An antibody Fv against a metal-dependent transcriptional regulator from Thermoprotei

Target sequence: MVSKREEEYLEAIHILLMEKNVVRVKDLARILKVRAPTVVEFLEKLSRKGLVKYEKRELITLTDRGREIAEEIYRRHILLRDFLSEVLGVPFDQAEEDACNMEHSISDETLKRLEKLFEYIKRNPSLLKEIRCFIKSVKA

Starting design: VH: QVQLVQSGAEVKKPGASVKVSCKASGYTFIRYNIVWVRQAPGQGLEWMGDLEPYGGNTFYSENFKGRVTMTRDTSTSTVYMELSSLRSEDTAVYYCARAFGVFAILTHWGQGTLVTVSS VL: DIQMTQSPSSLSASVGDRVTITCQASQDIEYGLSWYQQKPGKAPKLLIYYADFLMDGVPSRFSGSGSGQDYTLTISSLQPEDFATYYCLQTYSLPYTFGQGTKLEIK

The predicted pose of the binder on its target:
């Protein structure tokens, strides 16, 4: 079982590896806004879980399993962001922020149902328009 | 915040190649596609293709297929567009733009790069 | 390929006028249309997406409408800063295609 905080570490490692090719403890400490010893403790924990490859002052990489979890979080982010903006009409910056906050907390069951609802709405453009018009007309 | 900064103007001879860079900042690079659009002097906008930085996938306009290559460098958050076998009609301003979502909404644009092909 | 026919090609108008620009697609594009403003020497700027959603920071005098093959950009009361070239873009299906543009000039 992977905690919300562990998912945040895996996501950060994944993103940095896509952007930098090399990830160090200091990079994670900066992004996660924690001190380096805290990062090391978490990396050791994730390594014991088989999600990260990390040995004393060596470079940080993801295992295949760690990458699969990080990739699923990426998929969750895109799905949530796009649903919030396209169906609910949430402004782009707010949709991005809300997706970041939701992607670690939403259950697989809820996400699968949301994905199916989104696909149904996307296949019916007039329905999407009705939904957007209704949301616009209702006082929050 | 979100910025797309392109490389400087270039002058090329026919038959040469040009490689334009587009450096992204202020957002998570892999989460958004990059679209390339060009505009010849006094003309309209022409879509050239797009790149998905996450997987490196590309889709090119048939007008440029075989002459255009789009690549990325995740470590520098940079996308490149290379156009080969340049012709005088390739003289244009080349833009990169960040695309949002399924409908490729071009939310942010680079400043443009003038490429001049003199015969 | 989906062709986008934009009308008019150019337009002269006075400050305060109501201005309408249209785009017609060669097939149904199901609201997959956005509108861009471009001033000389500048990159295009997004105004409206998904046919009628106004981008944050764009003045409310801009609005979009339409469905199917026919879409409209309206400026309800033209301001001096609105003199520019306007483009529609369909992104319903690849390849993406722009309208040819509408140059809006001061009368």
């Amino acid at each position: 079982m992977v905690s919300k905080r562990e998912e945040e570490y895996l996501e950060a490692i994944h993103i940095l590896l896509m952007e930098k090719n090399v990830v160090r403890v200091k990079d994670l400490a900066r992004i996660l806004k924690v001190r380096a010893p805290t990062v090391v403790e978490f990396l050791e924990k994730l390594s014991r879980k088989g999600l990260v490859k990390y040995e004393k002052r060596e470079l940080i990489t993801l295992t295949d399993r760690g990458r699969e979890i990080a990739e699923e979080i990426y998929r969750r982010h895109i799905l949530l962001r796009d649903f919030l903006s396209e169906v609910l009409g949430v402004p782009f910056d707010q949709a991005e922020e809300d997706a970041c906050n939701m992607e670690h907390s939403i259950s697989d069951e809820t996400l699968k149902r949301l994905e199916k609802l989104f696909e149904y709405i996307k296949r019916n453009p007039s329905l999407l328009k009705e939904i957007r018009c209704f949301i616009k007309s209702v006082k929050a | 915040q979100v910025q797309l900064v392109q490389s400087g103007a270039e002058v090329k001879k026919p038959g040469a190649s040009v490689k334009v860079s587009c450096k992204a900042s202020g957002y998570t690079f892999i989460r958004y596609n990059i679209v390339w659009v060009r505009q010849a002097p006094g003309q309209g906008l022409e879509w050239m293709g797009d790149l998905e930085p996450y997987g490196g996938n590309t889709f090119y306009s048939e007008n440029f297929k075989g002459r255009v290559t789009m690549t990325r460098d995740t470590s520098t958050s940079t996308v490149y567009m290379e156009l080969s076998s340049l012709r005088s009609e390739d003289t244009a301003v080349y833009y990169c733009a960040r695309a949002f979502g399924v409908f490729a909404i071009l939310t942010h644009w680079g400043q443009g790069t003038l490429v001049t092909v003199s015969s | 390929d989906i062709q986008m026919t934009q009308s008019p090609s150019s337009l002269s108008a006075s400050v305060g006028d109501r201005v309408t620009i249209t785009c017609q697609a060669s097939q149904d594009i199901e609201y997959g249309l956005s509108w861009y403003q471009q001033k000389p020497g500048k990159a295009p700027k997004l105004l409206i997406y998904y046919a009628d959603f106004l981008m944050d920071g764009v003045p409310s005098r801009f609005s979009g409408s339409g469905s199917g093959q026919d879409y409209t950009l309206t400026i309800s009361s033209l301001q001096p800063e609105d003199f520019a070239t306007y483009y529609c873009l369909q992104t319903y299906s690849l390849p993406y295609t722009f309208g040819q543009g509408t140059k809006l000039e001061i009368k």

The site is mostly helical. The heavy chain covers target I15 and M18 and the stretch from Y74 to E96, the light chain meets target P125, L128, K129 and R132, and both gather around target F92. Binder residues are marked heavy or light, and numbering is sequential along each chain. Every structure and binding outcome here is a computational prediction, not an assay result.

Q: Heavy Y32 hydrogen-bonds to target E96, heavy Y54 rests on target M18 and Y74, and light Y31 lies against target P125 and K129. Would ordering heavy Y32R + heavy Y54L + light Y31F give me a better binder?

A: No, a far worse one is predicted, so the starting design remains the reference, meaning the best design so far. The variant cannot be placed reliably on the target. Losing aromatic surface and hydrogen-bonding groups may explain the drop, but no single substitution can be blamed.

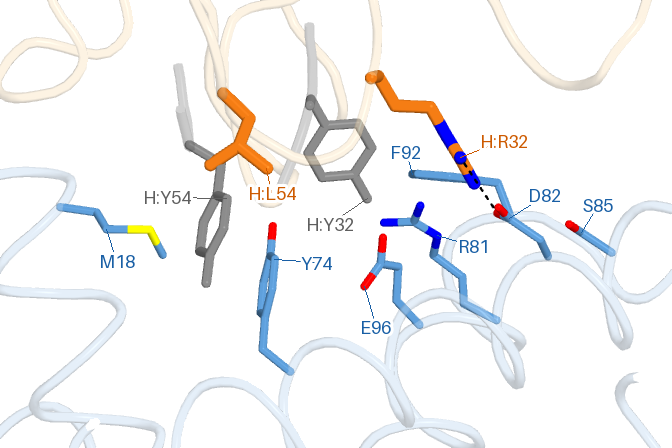
Heavy Y54L + Y32R near target M18, Y74, R81 and E96, with old side chains gray, new ones orange and target residues blue. These views use one predicted model apiece and draw its polar contacts as dashes; the discussion ignores those that don't recur across predictions.

Q: Light Y49, a framework residue, sits against target F92. If light Y49F were the only difference from the reference, would binding remain the same?

A: No, predicted binding falls sharply, and the modelled complex becomes uncertain. Phenylalanine keeps the ring and lacks only the hydroxyl, which suggests that this group matters in a way the F92 contact alone does not explain.

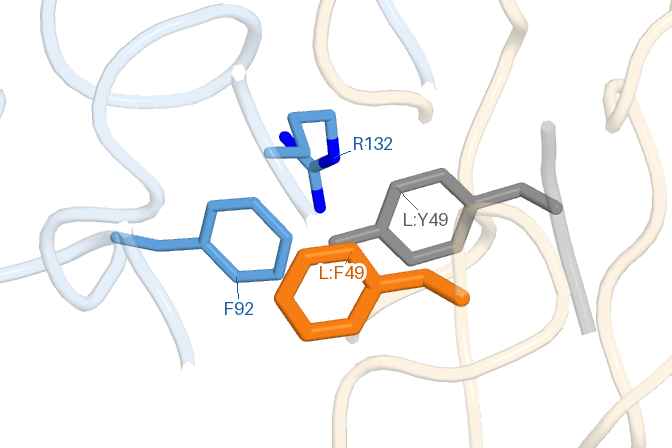
Light Y49F with target F92 and R132.

Q: Heavy I105, in CDR-H3, also touches target F92. Does heavy I105T make the antibody bind better?

A: No, computed binding stays about the same, and the reference stands. The smaller, more polar threonine has no lasting target contact, while heavy Y32 gains one with target R81 and heavy V102 with target K122. These gains may offset the loss.

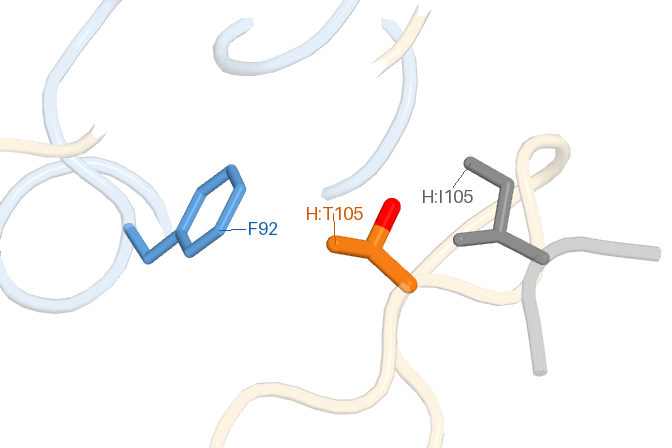
Heavy I105T with target F92.

Q: Heavy T28 has no steady partner, light Y31 meets target P125 and K129, and light D52 forms a salt bridge with that lysine. Following heavy T28N + light Y31F + light D52E, how does the variant compare with the reference?

A: It is predicted to bind worse and is set aside. Its placement is too doubtful to show new contacts. Glutamate keeps the charge, but its extra length might fit target K129 poorly, and either other substitution could contribute.

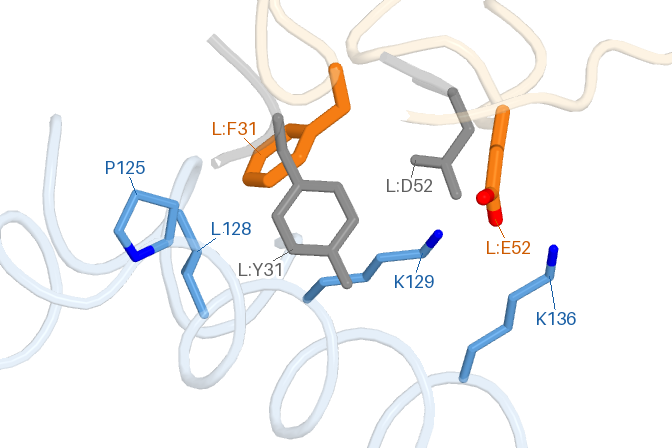
Light Y31F + D52E with target P125, L128, K129 and K136.

Q: Heavy R31 touches target H77 and I78, makes a backbone hydrogen bond with R81 and pairs with E96. Light Y49 and F53 lean on target F92 and R132, respectively. Suppose heavy R31S + light Y49N + light F53W were introduced: what would happen?

A: Binding would probably weaken greatly, so the reference is kept. No dependable structure emerges. Given the result for light Y49F, losing that tyrosine is a plausible cause, though this variant does not isolate it.

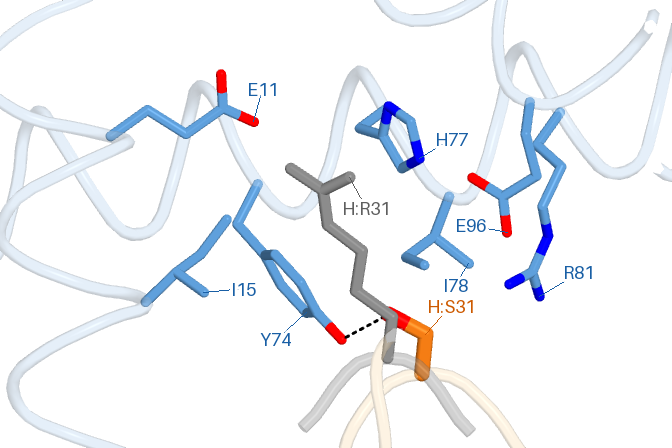
Heavy R31S with target H77, I78, R81 and E96.

Q: If we introduced heavy R31N alone, giving up the arginine's salt bridge to target E96, should we expect improvement?

A: No, expect no meaningful change, and the reference stays. Asparagine hydrogen-bonds to target H77 and E96 and keeps the I78 contact and the backbone bond with R81, while heavy Y54 reaches target H14. Neutral hydrogen bonds appear able to stand in for the charge pair.

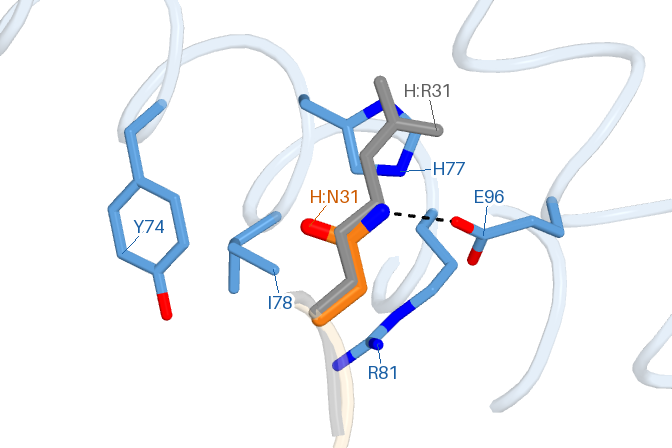
Heavy R31N with target H77, I78, R81 and E96, the old binder laid onto the new pose.

Q: Heavy I30 rests on target I15 and Y74, light F53 meets target R132, and light D56 grazes target P91. Would ordering heavy I30L + light F53Y + light D56G give me a better binder?

A: No, an equivalent one is predicted, and it is not adopted. Heavy L30 touches target M18 and makes a backbone hydrogen bond with Y74. Light Y53 hydrogen-bonds to target R132 and also reaches G89 and K136, while light G56 has no steady contact. Light Y50 trades target L128 for E86 and, like light D52, engages target R132. The interface seems rearranged without net benefit.

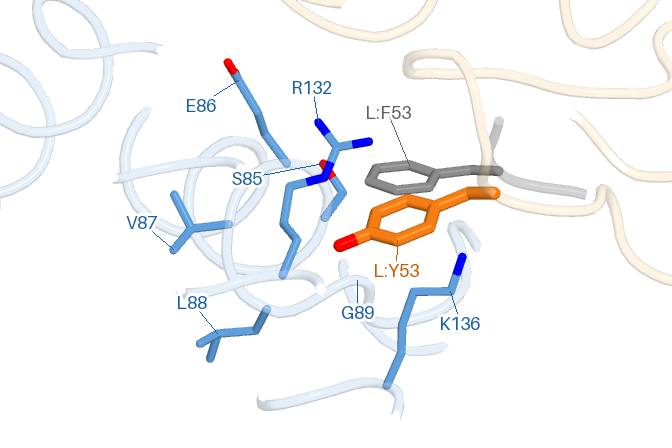
Light F53Y with target G89, R132 and K136.

Q: Heavy Y32 bonds to target E96, heavy G101 brushes target R81 and D82, and light D52 pairs with target K129. If heavy Y32G + heavy G101S + light D52S were the only differences, would binding remain the same?

A: Yes, roughly the same in the prediction, leaving the reference in place. Heavy G32 and light S52 only skim the target, but heavy S101 hydrogen-bonds to target E86. Heavy R31 moves its salt bridge to target E103, and heavy R98 takes over target E96. The new polar pairs may compensate for those lost.

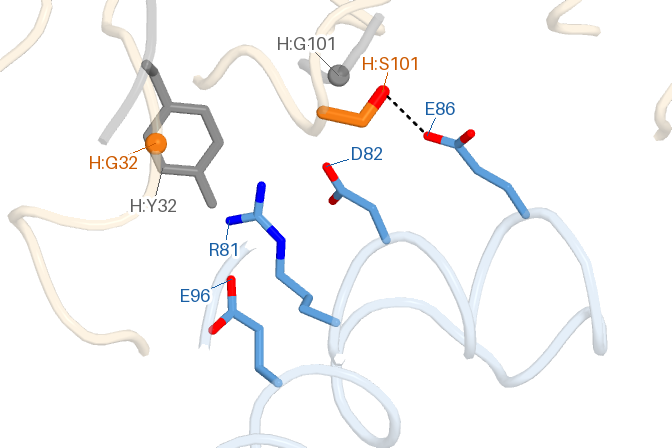
Heavy G101S + Y32G with target R81, D82, E86 and E96.

Q: Heavy E52 and G55 have no steady target contact, while heavy F100 lies against target R81, S85 and F92. Does heavy E52N + G55T + F100H make the antibody bind better?

A: Yes, predicted binding goes up, and this variant becomes the reference. Heavy H100 keeps the contacts with target R81 and F92 and hydrogen-bonds to S85. Heavy N52 just reaches target Y74, and heavy T55 has no stable partner. Elsewhere, light Y49 gains a hydrogen bond to target R132, and heavy Y32 and light D56 settle against target R81 and P91, respectively. A polar ring plausibly suits this partly polar patch, but the credit belongs to the substitutions together.

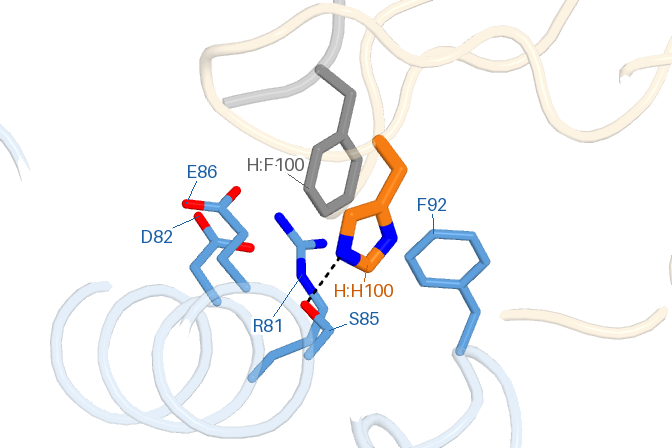
Heavy F100H with target R81, S85 and F92.

Q: Heavy Y54 now covers target I15, M18 and Y74, heavy G101 skims target R81, D82 and E86, and light D52 still pairs with target K129. Following heavy Y54Q + heavy G101R + light D52N, how does binding compare?

A: It is computed to be far worse, and the reference holds. The geometry is unresolved. Possible causes include removing a ring from a hydrophobic patch, crowding a glycine position and neutralizing the partner of target K129.

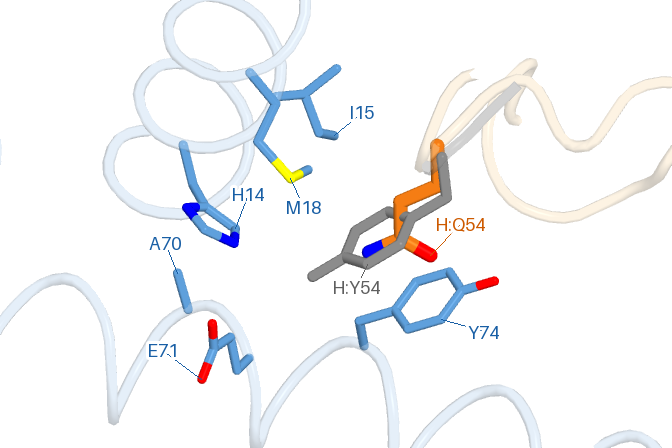
Heavy Y54Q with target I15, M18 and Y74, the variant laid onto the earlier design's pose.

Q: Heavy I30 contacts target I15 and Y74. Suppose heavy I30N were introduced: what would happen to binding?

A: It would likely improve, and the substitution joins the reference. Asparagine keeps only the contact with target I15. Heavy R31 loses its salt bridge to target E96, and light E30 leaves target P125. These contacts do not explain the gain, although a polar side chain might suit the loop's shape or its exposure to water.

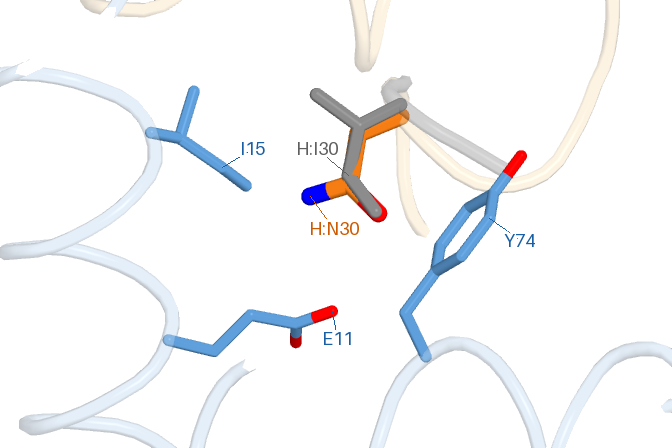
Heavy I30N with target E11, I15 and Y74.

Q: Light Y49 now both touches target F92 and hydrogen-bonds to R132. If we introduced light Y49R, should we expect improvement?

A: No, expect a steep decline, so tyrosine stays. The variant has no trustworthy modelled position. As with phenylalanine, the pairing of ring and hydroxyl is gone, and arginine may additionally repel target R132.

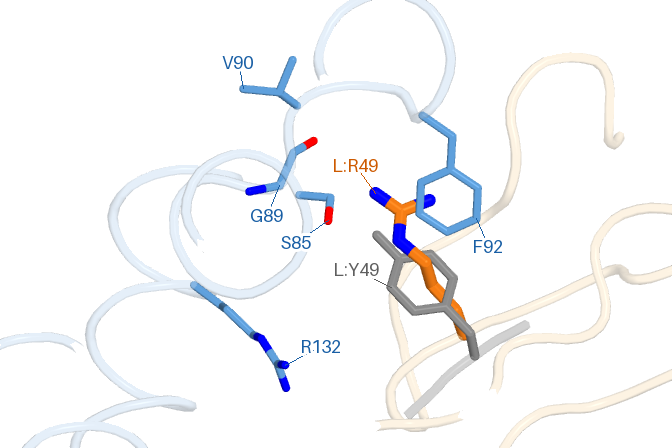
Light Y49R with target S85, F92 and R132.

Q: Heavy R31 now forms a salt bridge with target E11, lies along Y74 and H77, and makes a backbone hydrogen bond with R81. Would ordering heavy R31Y give me a better binder than I have now?

A: Yes, a better one is predicted, and it becomes the reference. Tyrosine rests against target E11 and hydrogen-bonds to it, keeping the Y74, H77 and R81 interactions. Heavy Y54 also gains contact with target E11 and H14. A rigid ring with a polar tip probably fits these aromatic neighbors well, and, as heavy R31N suggests, positive charge seems dispensable.

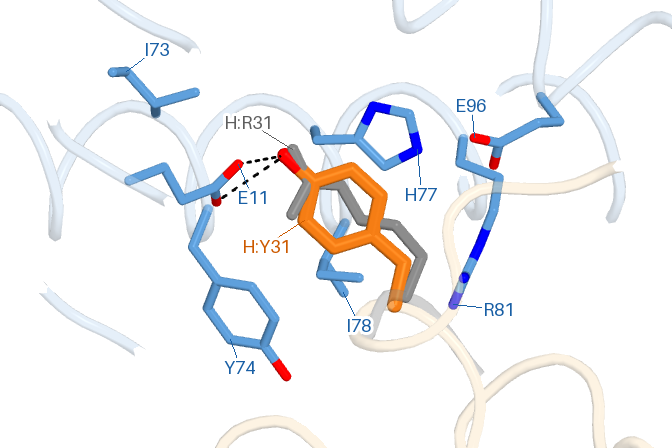
Heavy R31Y with target E11, Y74, H77 and R81.

Q: Heavy H100 engages target R81, S85 and F92, heavy G101 grazes target R81, D82 and E86, and light Y50 lies on target L128 and K129. If heavy H100S + heavy G101Q + light Y50F were the only differences, would binding remain the same?

A: No, modelled binding decreases greatly, and the variant is dropped. Heavy S100 retains only a faint touch, on target E86, and heavy R98 loses a salt bridge to target D93. Heavy Q101 hydrogen-bonds to target Y74, heavy V102 meets target D82 and E86, and light F50 preserves the tyrosine's contacts. The missing ring at heavy 100 is a likely cause, though it is not tested alone.

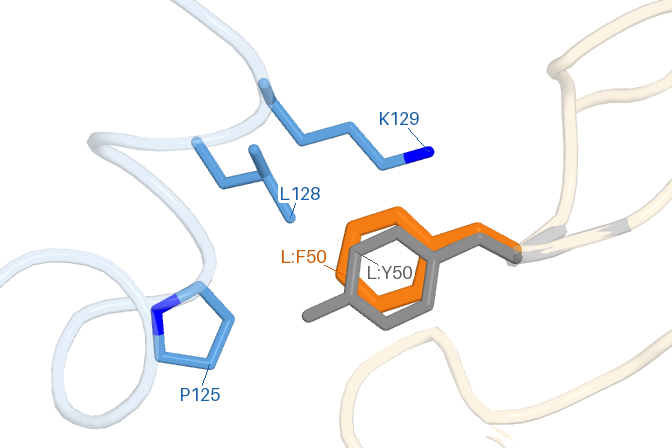
Light Y50F with target P125, L128 and K129.

Q: Light Y49 still spans target F92 and R132. Does light Y49I make the antibody bind better?

A: No, it is predicted to bind far worse, and the reference is unchanged. Isoleucine scarcely reaches either residue. Light Y50 shifts from target L128 and K129 toward E86 and R132, and heavy R98 loses target D93. Hydrophobic bulk apparently cannot replace tyrosine's reach and hydroxyl.

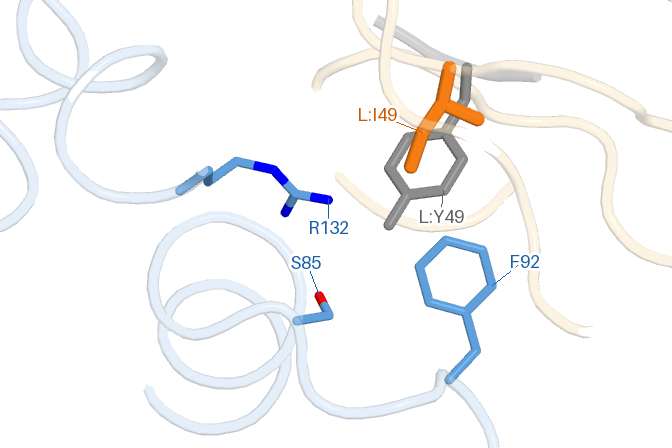
Light Y49I with target S85, F92 and R132.

The best design overall carries heavy I30N + R31Y + E52N + G55T + F100H, with the light chain unchanged. It is predicted to bind far better than the start, and its interface is modelled with moderate confidence.

Final design: VH: QVQLVQSGAEVKKPGASVKVSCKASGYTFNYYNIVWVRQAPGQGLEWMGDLNPYTGNTFYSENFKGRVTMTRDTSTSTVYMELSSLRSEDTAVYYCARAHGVFAILTHWGQGTLVTVSS VL: DIQMTQSPSSLSASVGDRVTITCQASQDIEYGLSWYQQKPGKAPKLLIYYADFLMDGVPSRFSGSGSGQDYTLTISSLQPEDFATYYCLQTYSLPYTFGQGTKLEIK

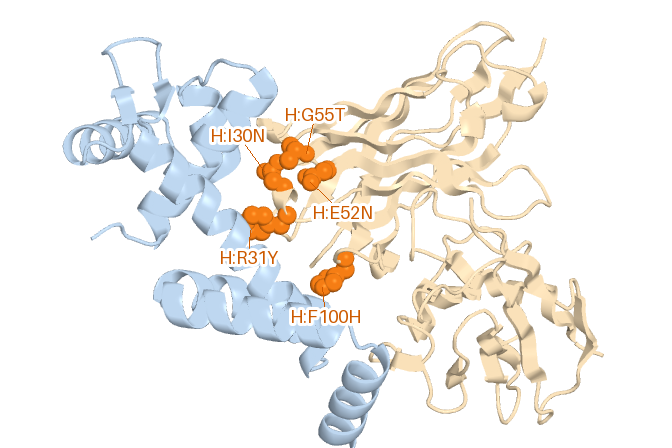
The whole final complex, with the target pale blue, the binder pale orange and side chains that differ from the start as orange spheres.

What does this target want from a binder? The predictions favor rings that can also hydrogen-bond. The clearest cases are tyrosine at light 49, between target F92 and R132, and tyrosine at heavy 31, against target E11, Y74 and H77. Histidine at heavy 100 fits the same pattern at target R81, S85 and F92, though its support comes jointly with heavy N52 and T55. At heavy 30, asparagine is favored over isoleucine.

The modelled interface also rests on heavy Y54 over target I15, M18 and Y74, and on light Y31, Y50, D52 and F53 around target K129. Heavy I105 tolerates threonine, and heavy Y32 and light D52 can shrink in one combination that gains other polar contacts. Above all, the predictions argue against replacing light Y49, even with phenylalanine. Less certainly, since those substitutions come in groups, they discourage removing the rings at heavy 54 and 100 or putting a long side chain at heavy 101.